# Design notebook: a 65-residue minibinder against Endonuclease

Target, Endonuclease: MTRINVVPPSELHDKHLLAEYRELPRVFGASKKWHARGGRVRDLPKTYRLGKGHVLFFYDKLQFCFSRQMAIYKECKRRGFNVQYAPSHDLIGWAPNYLLGNYLPTRAALRINRQRIRERLATMKA

Starting binder: MDLAREALMAAMYADDSDEFVRLALAAFRSGEIDGKQLRGYAGSFRFQMSEEDFQRLLREAERRQ

Predicted structure:
């Protein structure tokens, strides 16, 4: 189960796309709880990674996450999946501006993400 | 609230990538956002615009105001 991909949504198998559609929005609530607990941006992971810190990396990149959710939604609709709701602004409306960060995926992040996708596809076929 | 972000998001919510590009460049040229911010918006919205528009935003972000 992939939490947050950074590759184009068109590269995702149907099951992975639908999984991200359902799972990505969890980042907004998790970031909100972390912020309420006094979470500090300086303590967040500095790079995209798998495993520990994977979701934490995105806690201050909520503009990217929202934009990605929109792109995921559009790809789901393009494939004919029954997804009824575009992402609501309420997902990020609570957030201070410094958590509404953007993100331009690096070559390293894309390589890491594509490798995980290949591994997951291999286990699906086995 | 960041007025540039809200306008850019509204454009993409309306699926209007031409308007998004126009607003992003206007905000950059006016100094409301800097080149680092423009690159970031391009990255966040990359999959909702053409590759040509994405590369245009990256090129503009590297230019001096």
């Amino acid at each position: 189960m992939t939490r947050i991909n950074v590759v184009p949504p068109s590269e995702l198998h149907d099951k992975h796309l639908l999984a991200e559609y359902r799972e990505l929005p969890r980042v907004f609530g998790a970031s909100k709880k972390w912020h309420a607990r006094g979470g500090r941006v300086r303590d967040l992971p500095k790079t995209y990674r798998l495993g520990k810190g994977h979701v934490l990396f995105f806690y201050d990149k909520l503009q990217f996450c929202f934009s990605r959710q929109m792109a995921i939604y559009k790809e789901c609709k393009r494939r004919g999946f029954n997804v009824q709701y575009a992402p609501s602004h309420d997902l990020i409306g609570w957030a201070p501006n410094y958590l509404l960060g953007n993100y331009l995926p690096t070559r390293a992040a894309l390589r890491i993400n594509r490798q995980r996708i290949r591994e997951r596809l291999a286990t699906m076929k086995a | 609230m960041d007025l540039a972000r809200e306008a850019l998001m509204a454009a993409m919510y309306a699926d209007d990538s031409d308007e998004f590009v126009r607003l992003a460049l206007a905000a950059f040229r006016s100094g409301e956002i800097d080149g680092k911010q423009l690159r970031g918006y391009a990255g966040s919205f990359r999959f909702q615009m053409s590759e040509e528009d994405f590369q245009r935003l990256l090129r503009e972000a590297e230019r001096r105001q």

Everything recorded here is an in silico prediction: the structures and the binding outcomes are both computed, and none has been measured.

## Trial 1: Tyr41 to Leu, Phe47 to Tyr

Introducing Tyr41 to Leu together with Phe47 to Tyr is predicted to lower binding to the target by a large margin. In the starting binder, Tyr41, on helix 3, lies against the target's Asn102, while Phe47, in the loop after that helix, sits among the target's Val7, Pro8 and Pro9. The model finds no dependable placement for the variant, so it offers no new contacts to read. One possible reason is that tyrosine brings a polar hydroxyl to a mostly nonpolar patch, but the trial does not separate the two mutations. The starting binder remains the working design.

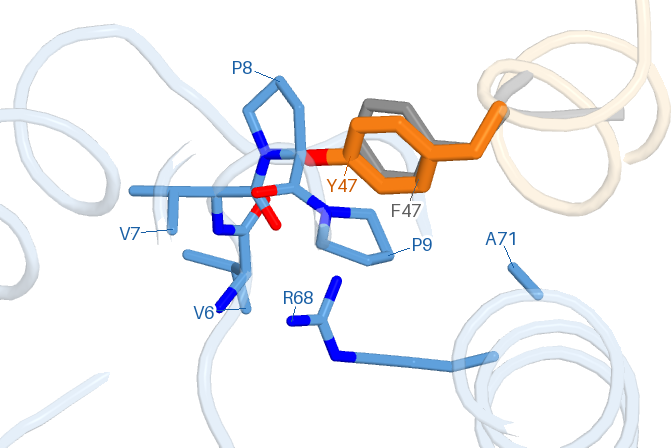
Close-up of Phe47 to Tyr, laid onto the earlier design's pose, with the old side chain gray, the new one orange and the target's residues, including Val7, Pro8 and Pro9, blue. Throughout, dashed lines are the polar contacts of just the one model drawn; some don't hold up in repeat predictions, and the text doesn't count them.

## Trial 2: Gln48 to Met

Swapping in Gln48 to Met is expected to leave the binder a much weaker binder of the target. Gln48 sits in the loop beside Trial 1's Phe47. In the working design it rests on the target's Met70 and hydrogen-bonds to the target's Lys74. Methionine could still suit Met70, but its side chain cannot replace a hydrogen bond to lysine, which may be the cost here. The variant's pose is too uncertain to confirm this. The mutation is not carried forward.

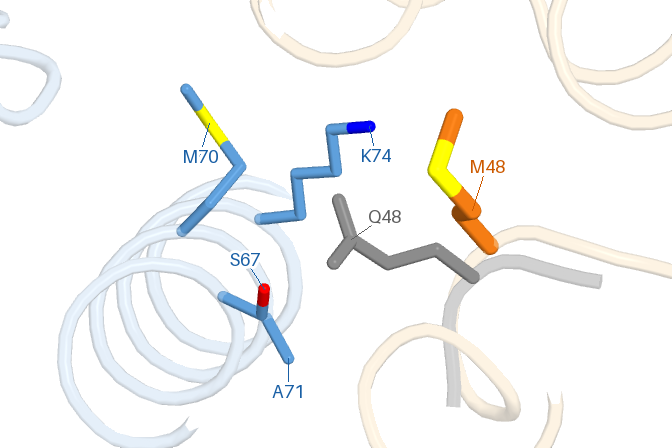
Close-up of Gln48 to Met, with Ser67, Met70, Ala71 and Lys74 of the target.

## Trial 3: Phe54 to Gln

It seems from the prediction that the Phe54 to Gln variant binds the target far less strongly than the working design. Phe54 is on helix 4, where its aromatic ring lies against the target's Leu104. Glutamine is polar and has no ring, so it is probably a poor partner for leucine. No reliable pose emerges for the variant, but this is the only mutation, so the predicted loss belongs to it. Phe54 stays in the working design.

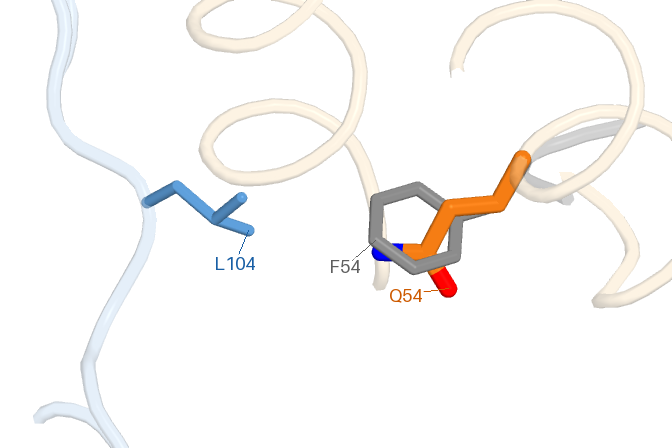
Close-up of Phe54 to Gln, laid onto the earlier design's pose, with Leu104 of the target.

## Trial 4: Tyr13 to Phe, Ser44 to Asp

The variant with Tyr13 to Phe and Ser44 to Asp is, by prediction, a far weaker binder than the working design. Tyr13, on helix 1, packs against the target's Phe66 and Met70, and its side chain hydrogen-bonds to the backbone of the target's Pro87. Ser44, on helix 3, touches the target's Phe64 and Asn102, with hydrogen bonds to Asn102 and Tyr103. Phenylalanine lacks the hydroxyl behind the Pro87 bond, and aspartate puts a negative charge where a small neutral side chain sat. Either could matter, and the unsettled pose cannot say which. The working design is unchanged.

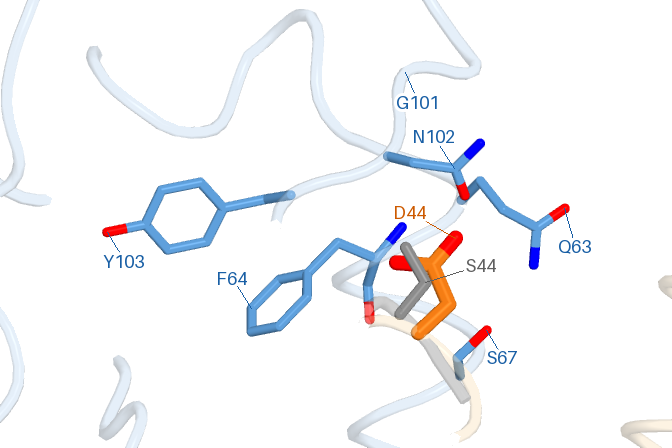
Close-up of Ser44 to Asp, laid onto the earlier design's pose, with Phe64, Asn102 and Tyr103 among the target residues drawn.

## Trial 5: Tyr13 to Asp, Gln48 to Thr

The paired change, Tyr13 to Asp with Gln48 to Thr, seems to hurt predicted binding badly. At position 13, a large aromatic side chain beside the target's Phe66 and Met70 gives way to a small charged one. At position 48, threonine is shorter than the glutamine that reaches the target's Met70 and Lys74. A charge facing Phe66 and Met70 is a likely problem, though the mutations are not tested apart and the model gives no trustworthy pose. Neither is kept.

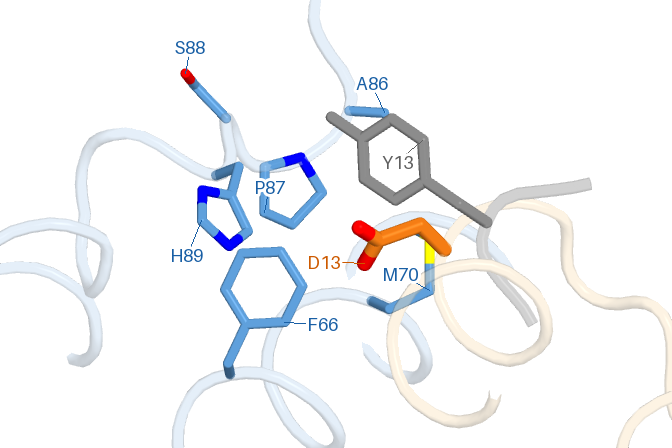
Close-up of Tyr13 to Asp, laid onto the earlier design's pose, with Phe66, Met70 and Pro87 among the target residues drawn.

## Trial 6: Arg5 to Gln, Phe45 to Asn

Relative to the working design, Arg5 to Gln with Phe45 to Asn seems to disfavor complex formation with the target strongly, according to the prediction. Arg5, near the start of helix 1, packs on the target's Gln63. Phe45, on helix 3, covers the same Gln63 and the neighboring Ser67. The pair trades a long charged side chain for a shorter neutral one, and an aromatic ring for a small polar group. Lost contact area is a plausible cause, but the variant's placement is unresolved and the blame cannot be divided. Arg5 and Phe45 remain.

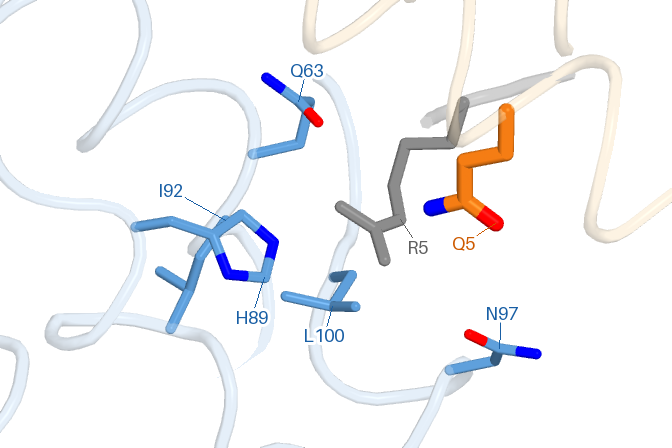
Close-up of Arg5 to Gln, laid onto the earlier design's pose, with Gln63, Asn97 and Leu100 among the target residues drawn.

## Trial 7: Asp15 to Glu, Phe47 to Tyr

Introducing Asp15 to Glu alongside Phe47 to Tyr is predicted to lower binding to the target sharply. Asp15, in the loop after helix 1, forms a salt bridge with the target's Lys74. Glutamate keeps the negative charge but is longer, so it may not fit the same space. Tyr47 again places a hydroxyl near the target's Val7, Pro8 and Pro9. This is its second appearance in a pair, so its own effect is still not isolated, and the pose is again unclear. The working design stands.

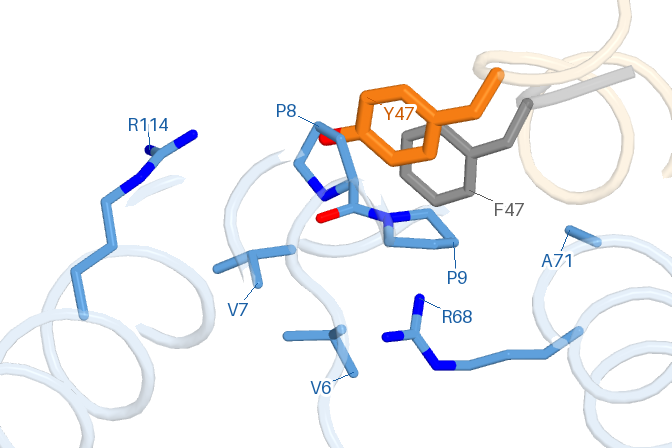
Close-up of Phe47 to Tyr, laid onto the earlier design's pose, with Val7, Pro8, Pro9 and Arg114 among the target residues drawn.

## Trial 8: Met9 to Val, Phe45 to Met

Swapping in Met9 to Val and Phe45 to Met is modelled to leave the binder a far weaker binder of the target. Met9, on helix 1, reaches the target's Phe66, His89 and Ile92. Valine is also nonpolar but shorter, so it may fill less of that space. At position 45, methionine stays nonpolar but gives up the ring beside the target's Gln63 and Ser67. With no firm pose for the variant, the two effects cannot be told apart. Both original residues stay.

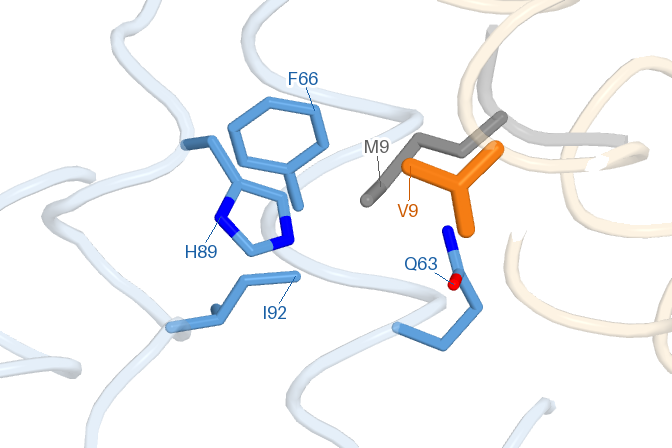
Close-up of Met9 to Val, laid onto the earlier design's pose, with Gln63, Phe66, His89 and Ile92 of the target.

## Trial 9: Met12 to Gln, Phe47 to Trp

It seems from the prediction that the Met12 to Gln, Phe47 to Trp variant binds the target more strongly than the working design. On helix 1, Met12 had only grazed the target's Lys74. Gln12 packs on Met70, its side chain hydrogen-bonds to the backbone of Ser67, and its own backbone hydrogen-bonds to Lys74. Trp47 keeps Val7, Pro8 and Pro9 and adds the target's Ala71, as its larger aromatic surface might allow. Elsewhere, Arg5 gains a hydrogen bond to the target's Asn97, while Gln48 loses its packing on Met70. The credit is shared, and both mutations enter the working design.

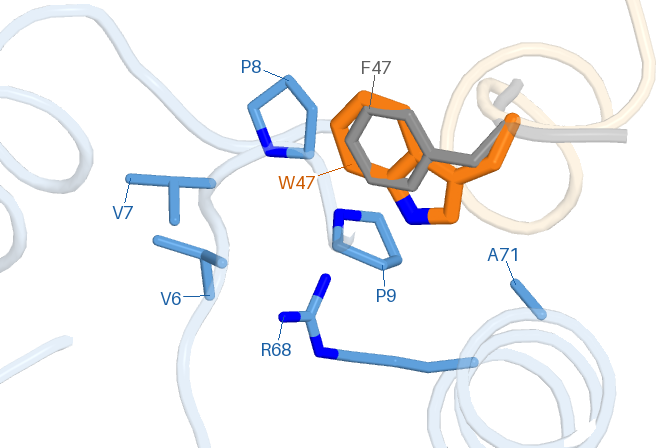
Close-up of Phe47 to Trp, with Val7, Pro8, Pro9 and Ala71 among the target residues drawn.

## Trial 10: Tyr13 to Met, Arg46 to Gln

The variant with Tyr13 to Met and Arg46 to Gln is a stronger predicted binder than the working design. Tyr13 now packs only on the target's Met70, and Met13 covers both Phe66 and Met70, a natural setting for a flexible nonpolar side chain. Arg46, on helix 3, had no steady target contact, and Gln46 merely brushes Leu104 and Pro105. Trp47 also gains the target's Val6, Phe64 and Arg68, although Arg5 loses hydrogen bonds to Gln63 and the Leu100 backbone, and the backbone of Gln12 loses its bond to Lys74. The mutations are not separated, and both are carried forward.

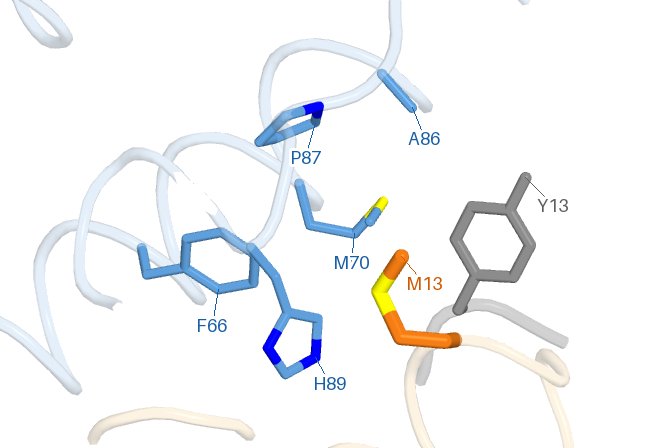
Close-up of Tyr13 to Met, with Phe66, Met70 and His89 among the target residues drawn.

## Trial 11: Gln12 to Met

The Gln12 to Met change seems to help predicted binding. It restores the starting binder's residue at this position, now beside Met13 and Trp47. Gln12 had packed on the target's Ser67 and Met70, whereas Met12 packs on Gln63. Nearby on helix 1, Met9 gains Leu100 and Met13 gains Ile92, while Arg5 shifts from Gln63 and Leu100 to Asn97. A nonpolar side chain may simply suit this helix face better. As the only mutation, it earns the predicted gain, and it joins the working design.

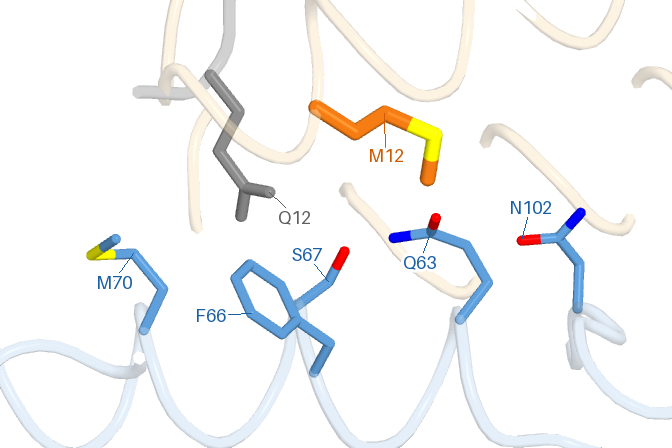
Close-up of Gln12 to Met, with Gln63, Ser67, Met70 and Asn102 among the target residues drawn.

## Trial 12: Gly40 to Met, Trp47 to Gln

Relative to the working design, Gly40 to Met with Trp47 to Gln seems to disfavor complex formation with the target strongly, by prediction. Trp47 had filled a broad patch running from the target's Val6 to Pro9 and across Phe64, Arg68 and Ala71. Gln47 makes no steady target contact. Met40, on helix 3, packs on Gln63, Phe66, Ile92 and Leu100, with a hydrogen bond from its backbone to Gln63, where Gly40 had only grazed Asn102 to Leu104. The binder also docks differently, so these contacts are not a like-for-like comparison. Losing the large aromatic side chain is a likely part of the cost. Neither mutation is kept.

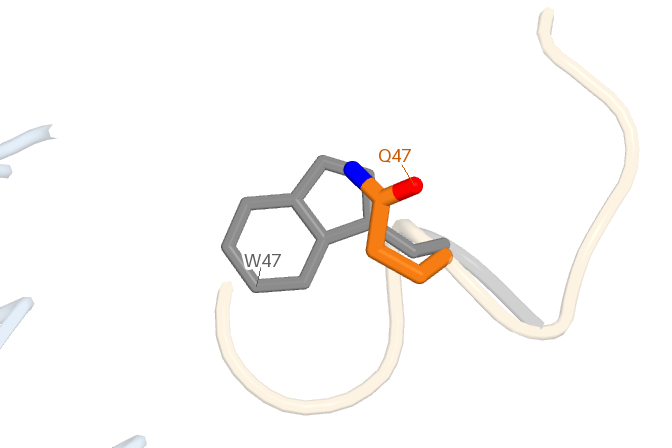
Close-up of Trp47 to Gln, with the old binder laid onto the new pose and no target residue near enough to be drawn.

## Trial 13: Tyr41 to Leu, Phe54 to Ile

Introducing Tyr41 to Leu and Phe54 to Ile is predicted to lower binding to the target. Leu41 still packs on the target's Asn102, as Tyr41 does, but Ile54 loses the steady contact that Phe54 makes with Leu104. Isoleucine is nonpolar yet smaller than phenylalanine, which may explain the lost contact. Helix 1 shifts too: Met12 leaves Gln63, for example, while Met13 gains Met70. The working design keeps both aromatic residues.

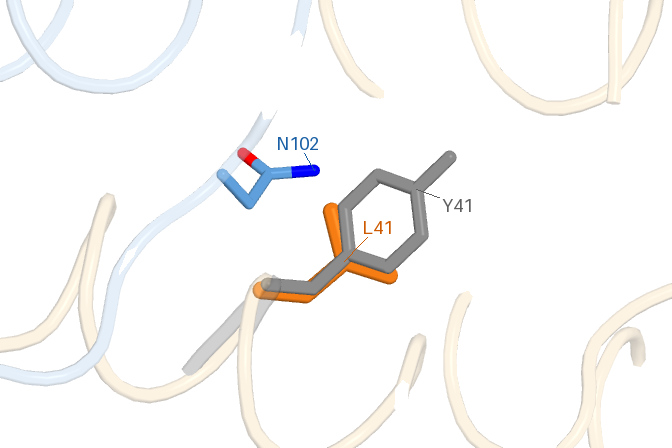
Close-up of Tyr41 to Leu, with Asn102 of the target.

## Trial 14: Arg39 to Trp, Phe54 to Tyr

Swapping in Arg39 to Trp and Phe54 to Tyr is expected to leave the binder a weaker binder of the target. Arg39, on helix 3, and Phe54, on helix 4, both pack on the target's Leu104, and so do Trp39 and Tyr54. The listed contacts therefore do not explain the predicted loss, and nothing here assigns it to one mutation. The working design is unchanged.

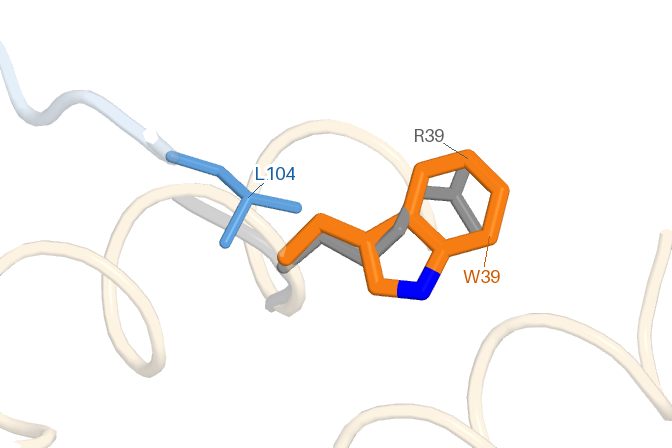
Close-up of Arg39 to Trp, with Leu104 of the target.

## Trial 15: Arg39 to Phe, Gln48 to Phe

It seems from the prediction that the Arg39 to Phe, Gln48 to Phe variant binds the target about as strongly as the working design. Phe39 only skims Leu104, where Arg39 packs. Phe48 spreads over Ser67, Met70, Ala71 and Lys74, while Gln48 now packs only on Met70, without its original hydrogen bond to Lys74. The wider contact of a large ring may offset the weaker one at position 39, but that is a guess. With no clear predicted gain, the pair is not adopted.

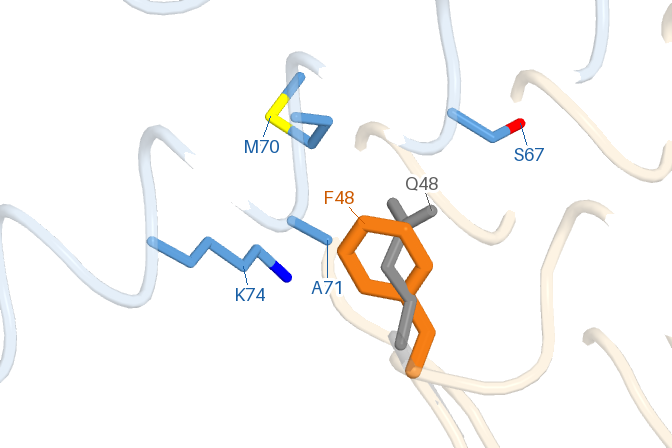
Close-up of Gln48 to Phe, with Ser67, Met70, Ala71 and Lys74 of the target.

## Trial 16: Met12 to Leu, Asp15 to Asn

The variant with Met12 to Leu and Asp15 to Asn is a weaker predicted binder than the working design. Leu12 packs on the target's Phe66 instead of Gln63. Asn15 keeps a hydrogen bond to Lys74 but, being neutral, cannot form the salt bridge that Asp15 makes. That lost charge pairing is a reasonable suspect, though the change at position 12 may contribute. Met12 and Asp15 stay.

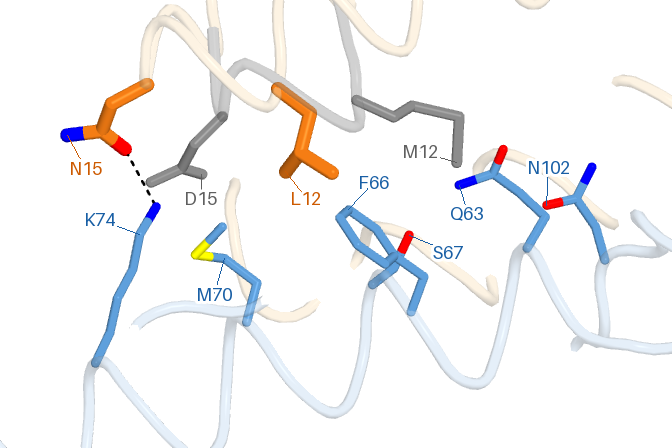
Close-up of Met12 to Leu and Asp15 to Asn, with Gln63, Phe66 and Lys74 among the target residues drawn.

## The final design

The best design overall is the one set in Trial 11: MDLAREALMAAMMADDSDEFVRLALAAFRSGEIDGKQLRGYAGSFQWQMSEEDFQRLLREAERRQ

It differs from the starting binder by Tyr13 to Met, Arg46 to Gln and Phe47 to Trp, and it is predicted to bind far more strongly. Its modelled interface is confident.

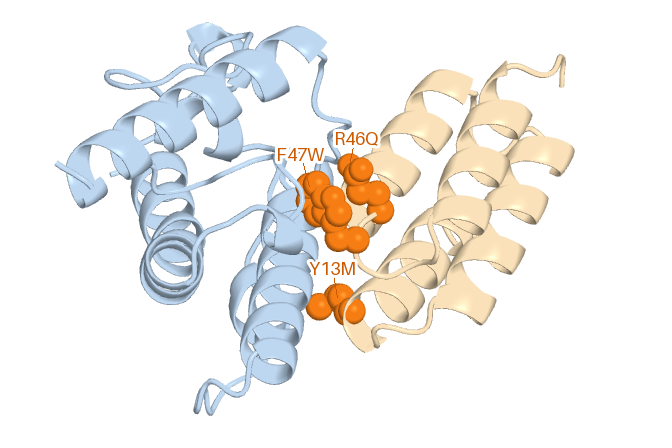
The whole final complex, with the target pale blue, the binder pale orange and the side chains that differ from the start shown as orange spheres.

## What this target wants from a binder

The predictions favor a nonpolar face on helix 1. Met9, Met12 and Met13 meet a surface that includes the target's Gln63, Phe66, His89, Ile92 and Leu100. Methionine over glutamine at position 12 is the one preference here tested alone. Met13 arrived with Gln46, so its share of the gain is uncertain, and aspartate at 13 fared badly only in a pair.

Position 47 favors a large aromatic side chain. Tryptophan covers the patch around Val6 to Pro9, Phe64, Arg68 and Ala71, while tyrosine and glutamine both appear in weaker predicted variants. Each was paired with another mutation, so the ranking is suggestive. Phe54 is better supported: glutamine alone is predicted to be costly, and the pairs carrying isoleucine or tyrosine also lose ground.

Near the target's Lys74, the predictions favor a negative charge of aspartate's length at position 15, though neither glutamate nor asparagine was tested alone. Position 48 depends on context: methionine alone hurt the starting binder, yet phenylalanine, paired with a change at 39, was tolerated later. Ser44, with its hydrogen bonds to Asn102 and Tyr103, is best kept small and neutral, with the caution that aspartate was tried only in a pair.

The things to avoid, then, are polar replacements at positions 12 and 54, and, more tentatively, loss of the large ring at 47 or of the negative charge at 15.